# Reading a nanobody interface on holo-[acyl-carrier-protein] synthase

The starting design is a nanobody that lays its CDR3 against strands and a neighboring helix of bacterial holo-[acyl-carrier-protein] synthase, with CDR2 at the helix's end. All structures and binding outcomes here come from computation, not measurement.

Target sequence: MIFGIGVDLVKIPRIAAALGRFGERFKNKVFTPQEIAYCDGNSQSANNYALRFAAKEAFSKALGVGLRRHGIRWRDVEVVPTSLGRPEVRVSGRAAELCETAEIKGMFVSLTDEGDFGIAVVVLER

Starting nanobody: QVQLQESGGGLVQAGGSLRLSCAASGNLSKLNLTGWYRQAPGKERELVASIVSNIKTNYADSVKGRFTISRDNAKNTVYLQMNSLKPEDTAVYYCAASSIYLLGPSAGPPETYDYWGQGTQVTVSS

Backbone model:
């Protein structure tokens, strides 16, 4: 049964500007080491960063909480690439505790971008 | 610091059953992802079964319907009930754990897990 759905729309140039302006400080605040390695190793680096930012927002919306409320950190929510090309979400820390309490049995994410925009959709099943 | 110790291995005839136990020295409730792996001589370590908290289980196709993973957080123990054993189930069985909450196929690779037991030998005679 669907527990929640979260959607986030992001302007890719906004994320690109944050990367350029704040550099490693922004990267290390928001993204996991694995996410940074993936995005920096990809030719569409800014797009991939923006989509992961949107996915973290979409996850928090699907769970029904703000990222900073209830102790959830940006890096508690990680987008993991798979060999089949469909991304997965893994969570740790406070986000994992909330998923366990809500008895989340499925976590799904879809990412797409076009032009200056990226979209992330997260669906949580109970 | 978490330590994992397997028990319950041994020699059994084909068609028989064994129950493996994995005792955790730390608080198992903080290890959201736990699983059993096996390694036969000359082969790579492979996933047998995994469980996220007490909510979602995953099984290798070769063991579906025969093996059951479960966990008891009060006893800090993860179990693998193995029924209808076949000679091809002969391997060293390892308990593994991680603090991440992960439901998809990315839970399969051994690199996902931070803690490993020493292993217990299971031998199925024909």

Numbering is sequential along each chain. In CDR3, binder Tyr101 lies between the helix and strands, Ile100 and Leu102 rest on target Arg90, and binder Leu103 covers target Lys105, Gly106 and Met107. Binder Ser106 and Ser53 hydrogen-bond to target Glu88 and Glu100, respectively.

Each variant is built from and compared with the reference, the best design so far. Mutations always refer to the binder.

## 1. S99P

What does proline do in place of CDR3 Ser99, which has no lasting contact with the target?

It is predicted to be harmless but no better, so the reference keeps serine. Proline makes no steady contact either, and the loop seems to accept its rigidity.

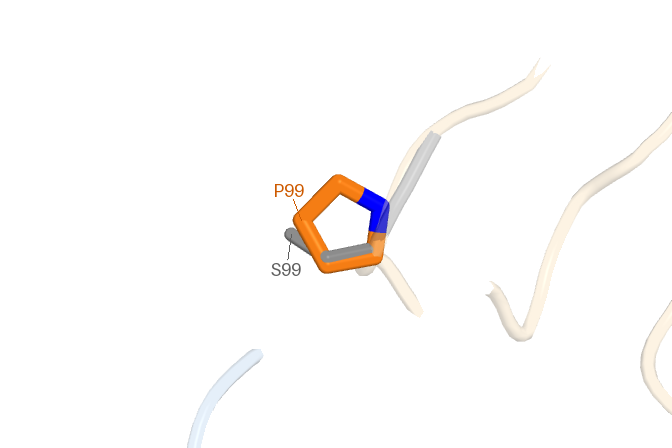
S99P, with no target residue near enough to draw; close-ups show old side chains in gray, new ones in orange and target residues in blue. In every panel, a dashed line is a polar contact in that particular model; only those that persist from model to model count as bonds in the text.

## 2. S53K+P105K

Binder Ser53 hydrogen-bonds to target Glu100, and binder Pro105 grazes target Glu88. How do lysines fare beside these acids?

Predicted affinity falls, and no reliable pose emerges. Opposite charges help only if the geometry fits, and either long side chain might fit poorly.

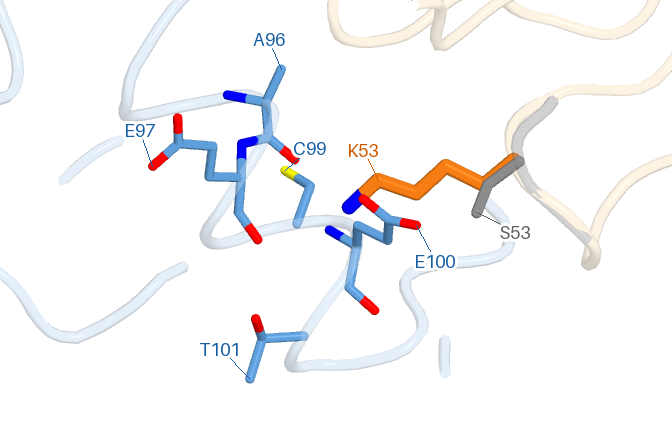
S53K laid onto the reference pose, near target Ala96, Glu97 and Glu100.

## 3. K56Y+L103Q

CDR2 Lys56 brushes target Lys105, while CDR3 Leu103 lies on target Lys105, Gly106 and Met107. What follows from tyrosine and glutamine?

The variant is inferior by the score and cannot be placed with confidence. Polar glutamine may suit leucine's patch poorly, though the tyrosine could also be responsible.

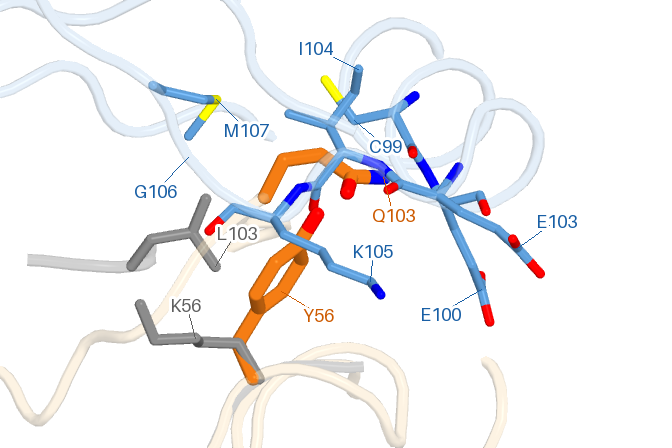
K56Y+L103Q laid onto the reference pose, with target Lys105, Gly106 and Met107.

## 4. P105G

Binder Pro105 only just reaches target Glu88. Does exchanging it for glycine matter?

The exchange is predicted to be harmful, and the pose is uncertain. So light a contact explains little; proline may instead hold CDR3 in a shape that flexible glycine loses.

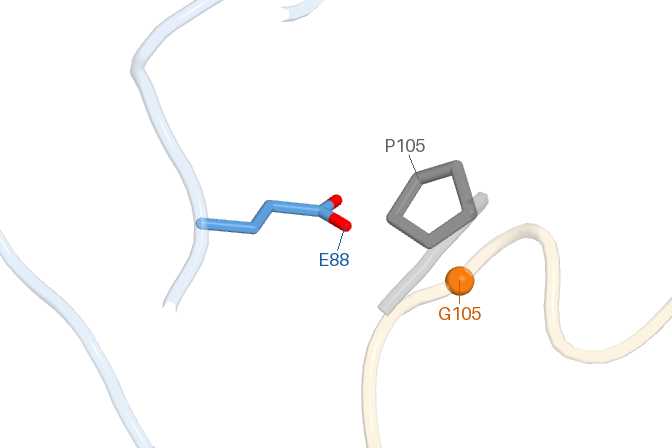
P105G beside target Glu88.

## 5. G104K

Binder Gly104 also skims target Glu88. What happens when it becomes lysine?

The nanobody is predicted to bind more weakly, with no dependable pose. The loop may need glycine's small size or backbone freedom more than an added charge.

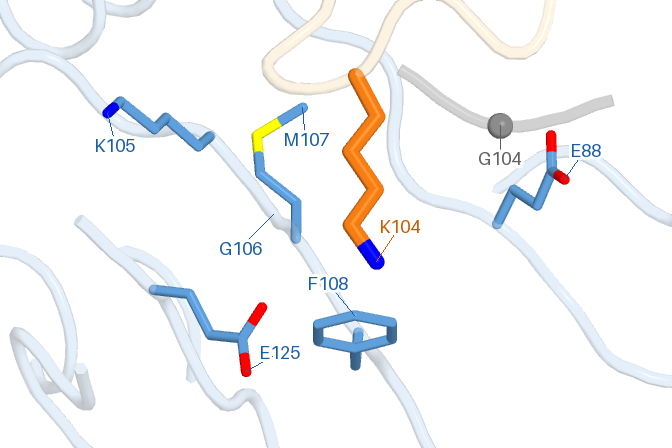
G104K laid onto the reference pose, near target Glu88, Met107 and Phe108.

## 6. S53P+Y101T

Binder Ser53 bonds to target Glu100. Binder Tyr101 nestles among target Val91, Ala96, Cys99, Glu100 and Met107, hydrogen-bonding to the backbones of target Val91 and Ile104. How do proline and threonine compare?

Together they are predicted to be damaging, and their contacts are unresolved. Threonine probably cannot fill the ring's space, while proline lacks serine's hydroxyl.

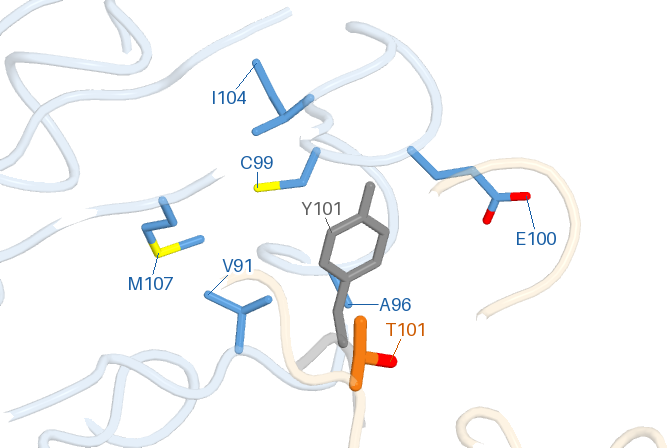
Y101T among target Val91, Ala96, Cys99 and Ile104.

## 7. S29N+S53Y

Target Glu100 has a glancing contact with CDR1 Ser29 and a hydrogen bond with CDR2 Ser53. What if these become asparagine and tyrosine?

Predicted affinity drops. No trustworthy pose shows why, but a bulky ring at binder position 53 could crowd the target helix.

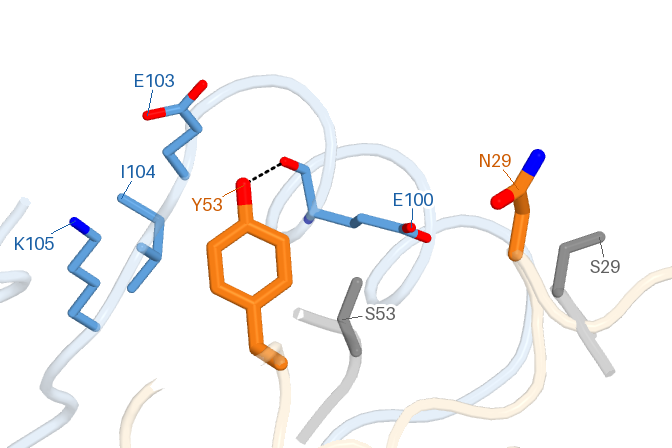
S29N+S53Y near target Glu100, Glu103 and Lys105.

## 8. L102H+S106I

Binder Leu102 leans on target Arg90, and binder Ser106 bonds to target Glu88 through both backbone and side chain. What do histidine and isoleucine bring?

This pair is inferior by the score, and its placement is unclear. Isoleucine cannot supply serine's side-chain hydrogen bond, and histidine may pack less well against arginine.

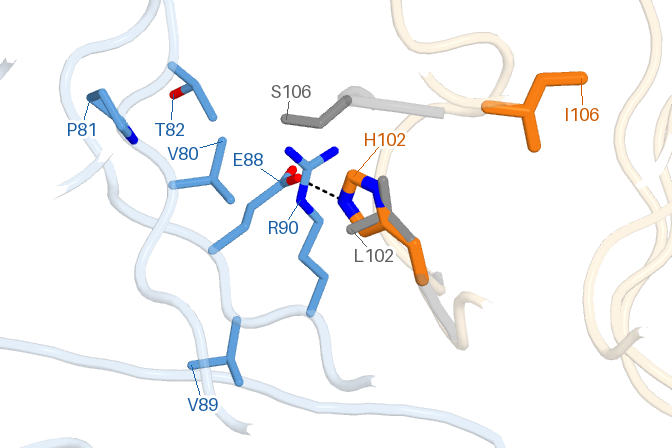
L102H+S106I with target Val80, Glu88 and Arg90.

## 9. G104P

How does proline fare in place of binder Gly104, at the fringe of target Glu88?

It is predicted to be damaging and yields no convincing pose, so the starting design remains the reference. With lysine also unfavorable, this position probably has little room or needs backbone angles that suit glycine.

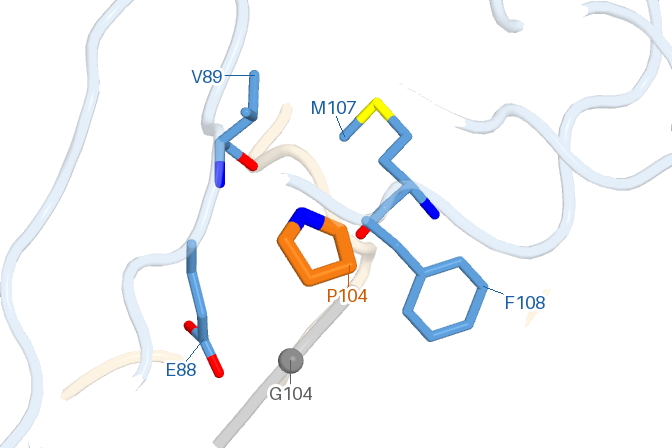
G104P laid onto the reference pose, near target Glu88, Met107 and Phe108.

## 10. L103V

Binder Leu103 covers target Lys105, Gly106 and Met107. What comes of shortening it to valine?

Predicted affinity rises sharply, and this variant becomes the reference. Valine touches the same residues, while binder Tyr101 loses its contact with target Met107, so the contacts do not explain the gain. Valine favors extended backbones and may settle better alongside the target strand.

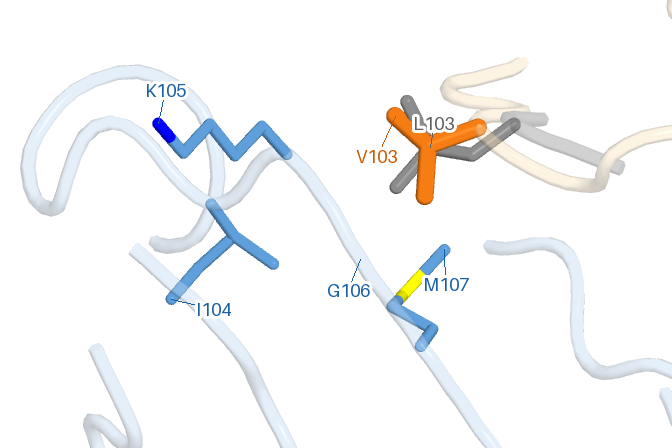
L103V against target Ile104, Lys105, Gly106 and Met107.

## 11. N32H+S99P

CDR1 Asn32 grazes target Ala96 and Glu100, and binder Ser99 now brushes that alanine too. What is the effect of histidine and proline?

The variant is predicted to bind more tightly, and both mutations join the reference. Binder His32 rests on target Ala96, while binder Pro99 lightly meets target Val91 and Ser92. Histidine's ring may cover the helix better, but although S99P alone was neutral earlier, it could contribute here.

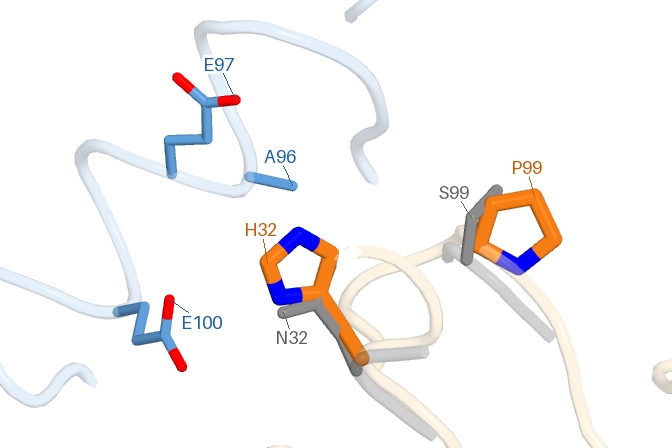
N32H+S99P near target Ala96, Glu97 and Glu100.

## 12. S53Q+Y101L

Binder Ser53 still bonds to target Glu100, and binder Tyr101 spans target Val91 to Ile104. How do glutamine and leucine serve?

The result is far inferior by the score, with no settled pose. Leucine is hydrophobic but has no hydroxyl to offer the backbone of target Ile104, and glutamine may be too long for serine's place.

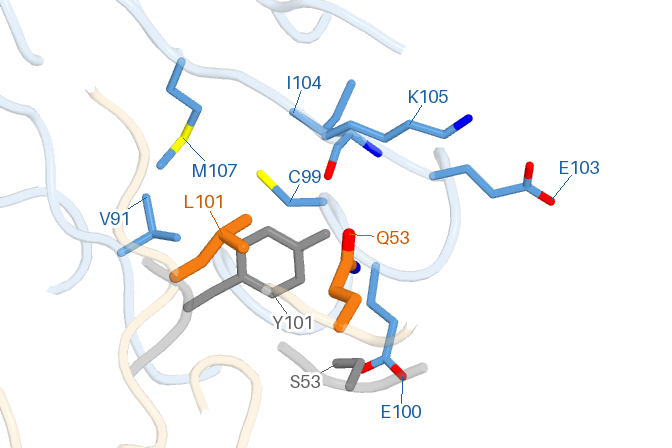
S53Q+Y101L with target Val91, Glu100 and Ile104.

## 13. I55K+Y101V

CDR2 Ile55 sits on target Glu103 and Lys105, and binder Tyr101 lies between helix and strands. What happens with lysine and valine?

Predicted affinity falls steeply, leaving the new contacts uncertain. Valine would probably leave a gap, and the new lysine might be repelled by target Lys105.

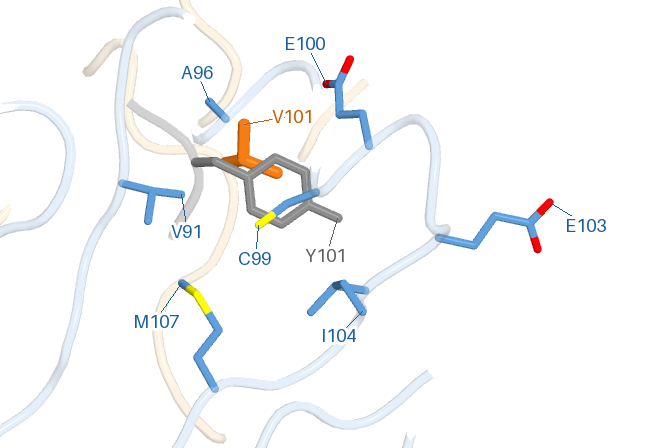
Y101V among target Val91, Ala96, Cys99 and Ile104.

## 14. H32S

Binder His32 rests against target Ala96. What changes with serine there?

The mutation is predicted to be harmful, so histidine stays. Serine scarcely reaches the alanine, suggesting that the larger ring provides useful packing on the helix.

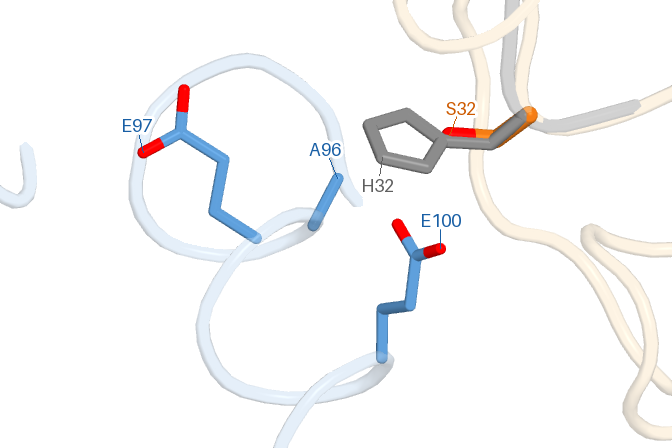
H32S beside target Ala96, Glu97 and Glu100.

## 15. S53R+I55D

Binder Ser53 meets target Glu100, and binder Ile55 meets target Glu103 and Lys105. How does this charged surface receive arginine and aspartate?

The variant is predicted to bind much more weakly and has no reliable placement. Arginine may be too bulky, while aspartate gives up nonpolar packing and could repel the target's glutamates.

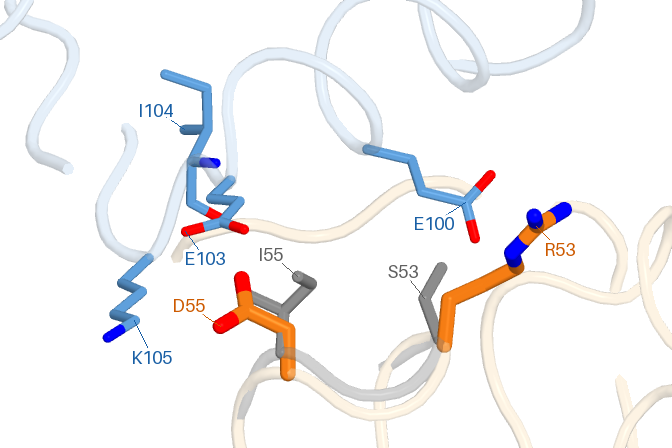
S53R+I55D laid onto the reference pose, near target Glu100, Glu103 and Lys105.

## 16. K30T+Y101D

CDR1 Lys30 forms a salt bridge with target Glu97, and binder Tyr101 packs among target Val91, Cys99 and Ile104. What do threonine and aspartate do?

They are predicted to be severely damaging, and the pose is undetermined. Threonine cannot form the salt bridge, and aspartate would put a charge in a largely nonpolar recess; either could be costly.

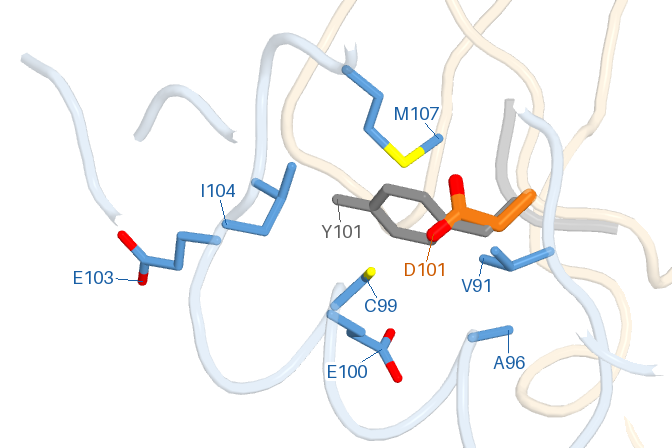
Y101D laid onto the reference pose, among target Val91, Cys99, Glu100 and Ile104.

## 17. L102W+A107V

Binder Leu102 leans on target Arg90, while binder Ala107 has no steady partner. How do tryptophan and valine fare?

The pair is predicted to be advantageous and enters the reference. Binder Trp102 keeps the contact with target Arg90, reaches target Val80 and hydrogen-bonds to target Glu88; binder Val107 makes no lasting contact. The indole's broad face and NH plausibly help, though neither mutation is tested alone.

Elsewhere, binder Val103 gains packing on target Ile104 and a backbone hydrogen bond with target Met107. Binder Ile55 now touches target Glu100, while binder Lys56 loses a hydrogen bond to the backbone of target Lys105.

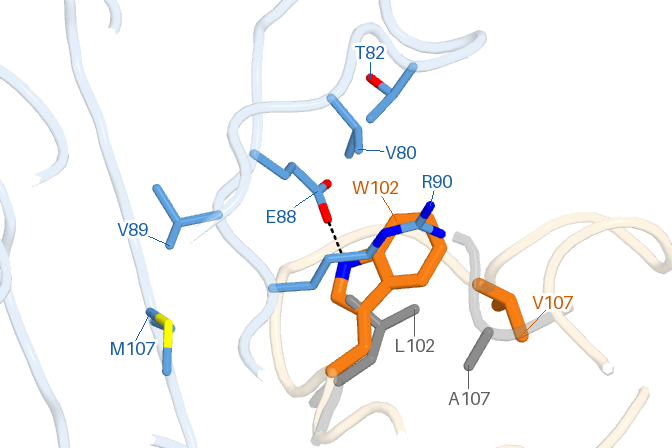
L102W+A107V with target Val80, Glu88 and Arg90.

## What this target wants from a binder

The best design carries N32H+S99P+L102W+L103V+A107V and is predicted to bind far more tightly than the start.

Final nanobody: QVQLQESGGGLVQAGGSLRLSCAASGNLSKLHLTGWYRQAPGKERELVASIVSNIKTNYADSVKGRFTISRDNAKNTVYLQMNSLKPEDTAVYYCAASPIYWVGPSVGPPETYDYWGQGTQVTVSS

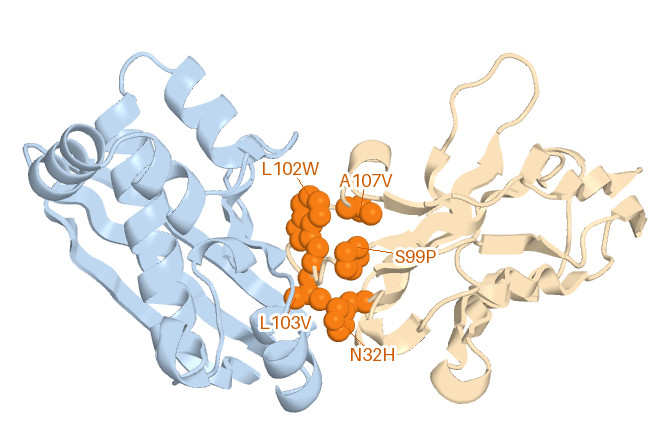
The final complex, with the target pale blue, the binder pale orange and side chains that differ from the start as orange spheres.

The predictions favor an interface centered on CDR3. Binder Tyr101 supplies a ring and hydroxyl between helix and strands, and Ile100 and Trp102 offer broad nonpolar surfaces to target Arg90. A compact, branched valine at binder position 103, lying along the target strand, gives the clearest single gain. Binder Gly104 and Pro105 are best kept, probably for loop shape, with Ser106 donating hydrogen bonds to target Glu88.

Around the helix, the favored design pairs binder Lys30 with target Glu97, binder His32 with target Ala96, and the binder's small, polar Ser53 with target Glu100, flanked by the binder's nonpolar Ile55.

The predictions disfavor every variant that replaces binder Tyr101, Ser53 or Ile55, although each carries a second mutation, so individual blame is uncertain. They also discourage adding a charge merely because an opposite one lies nearby: on this surface, fit appears to matter more.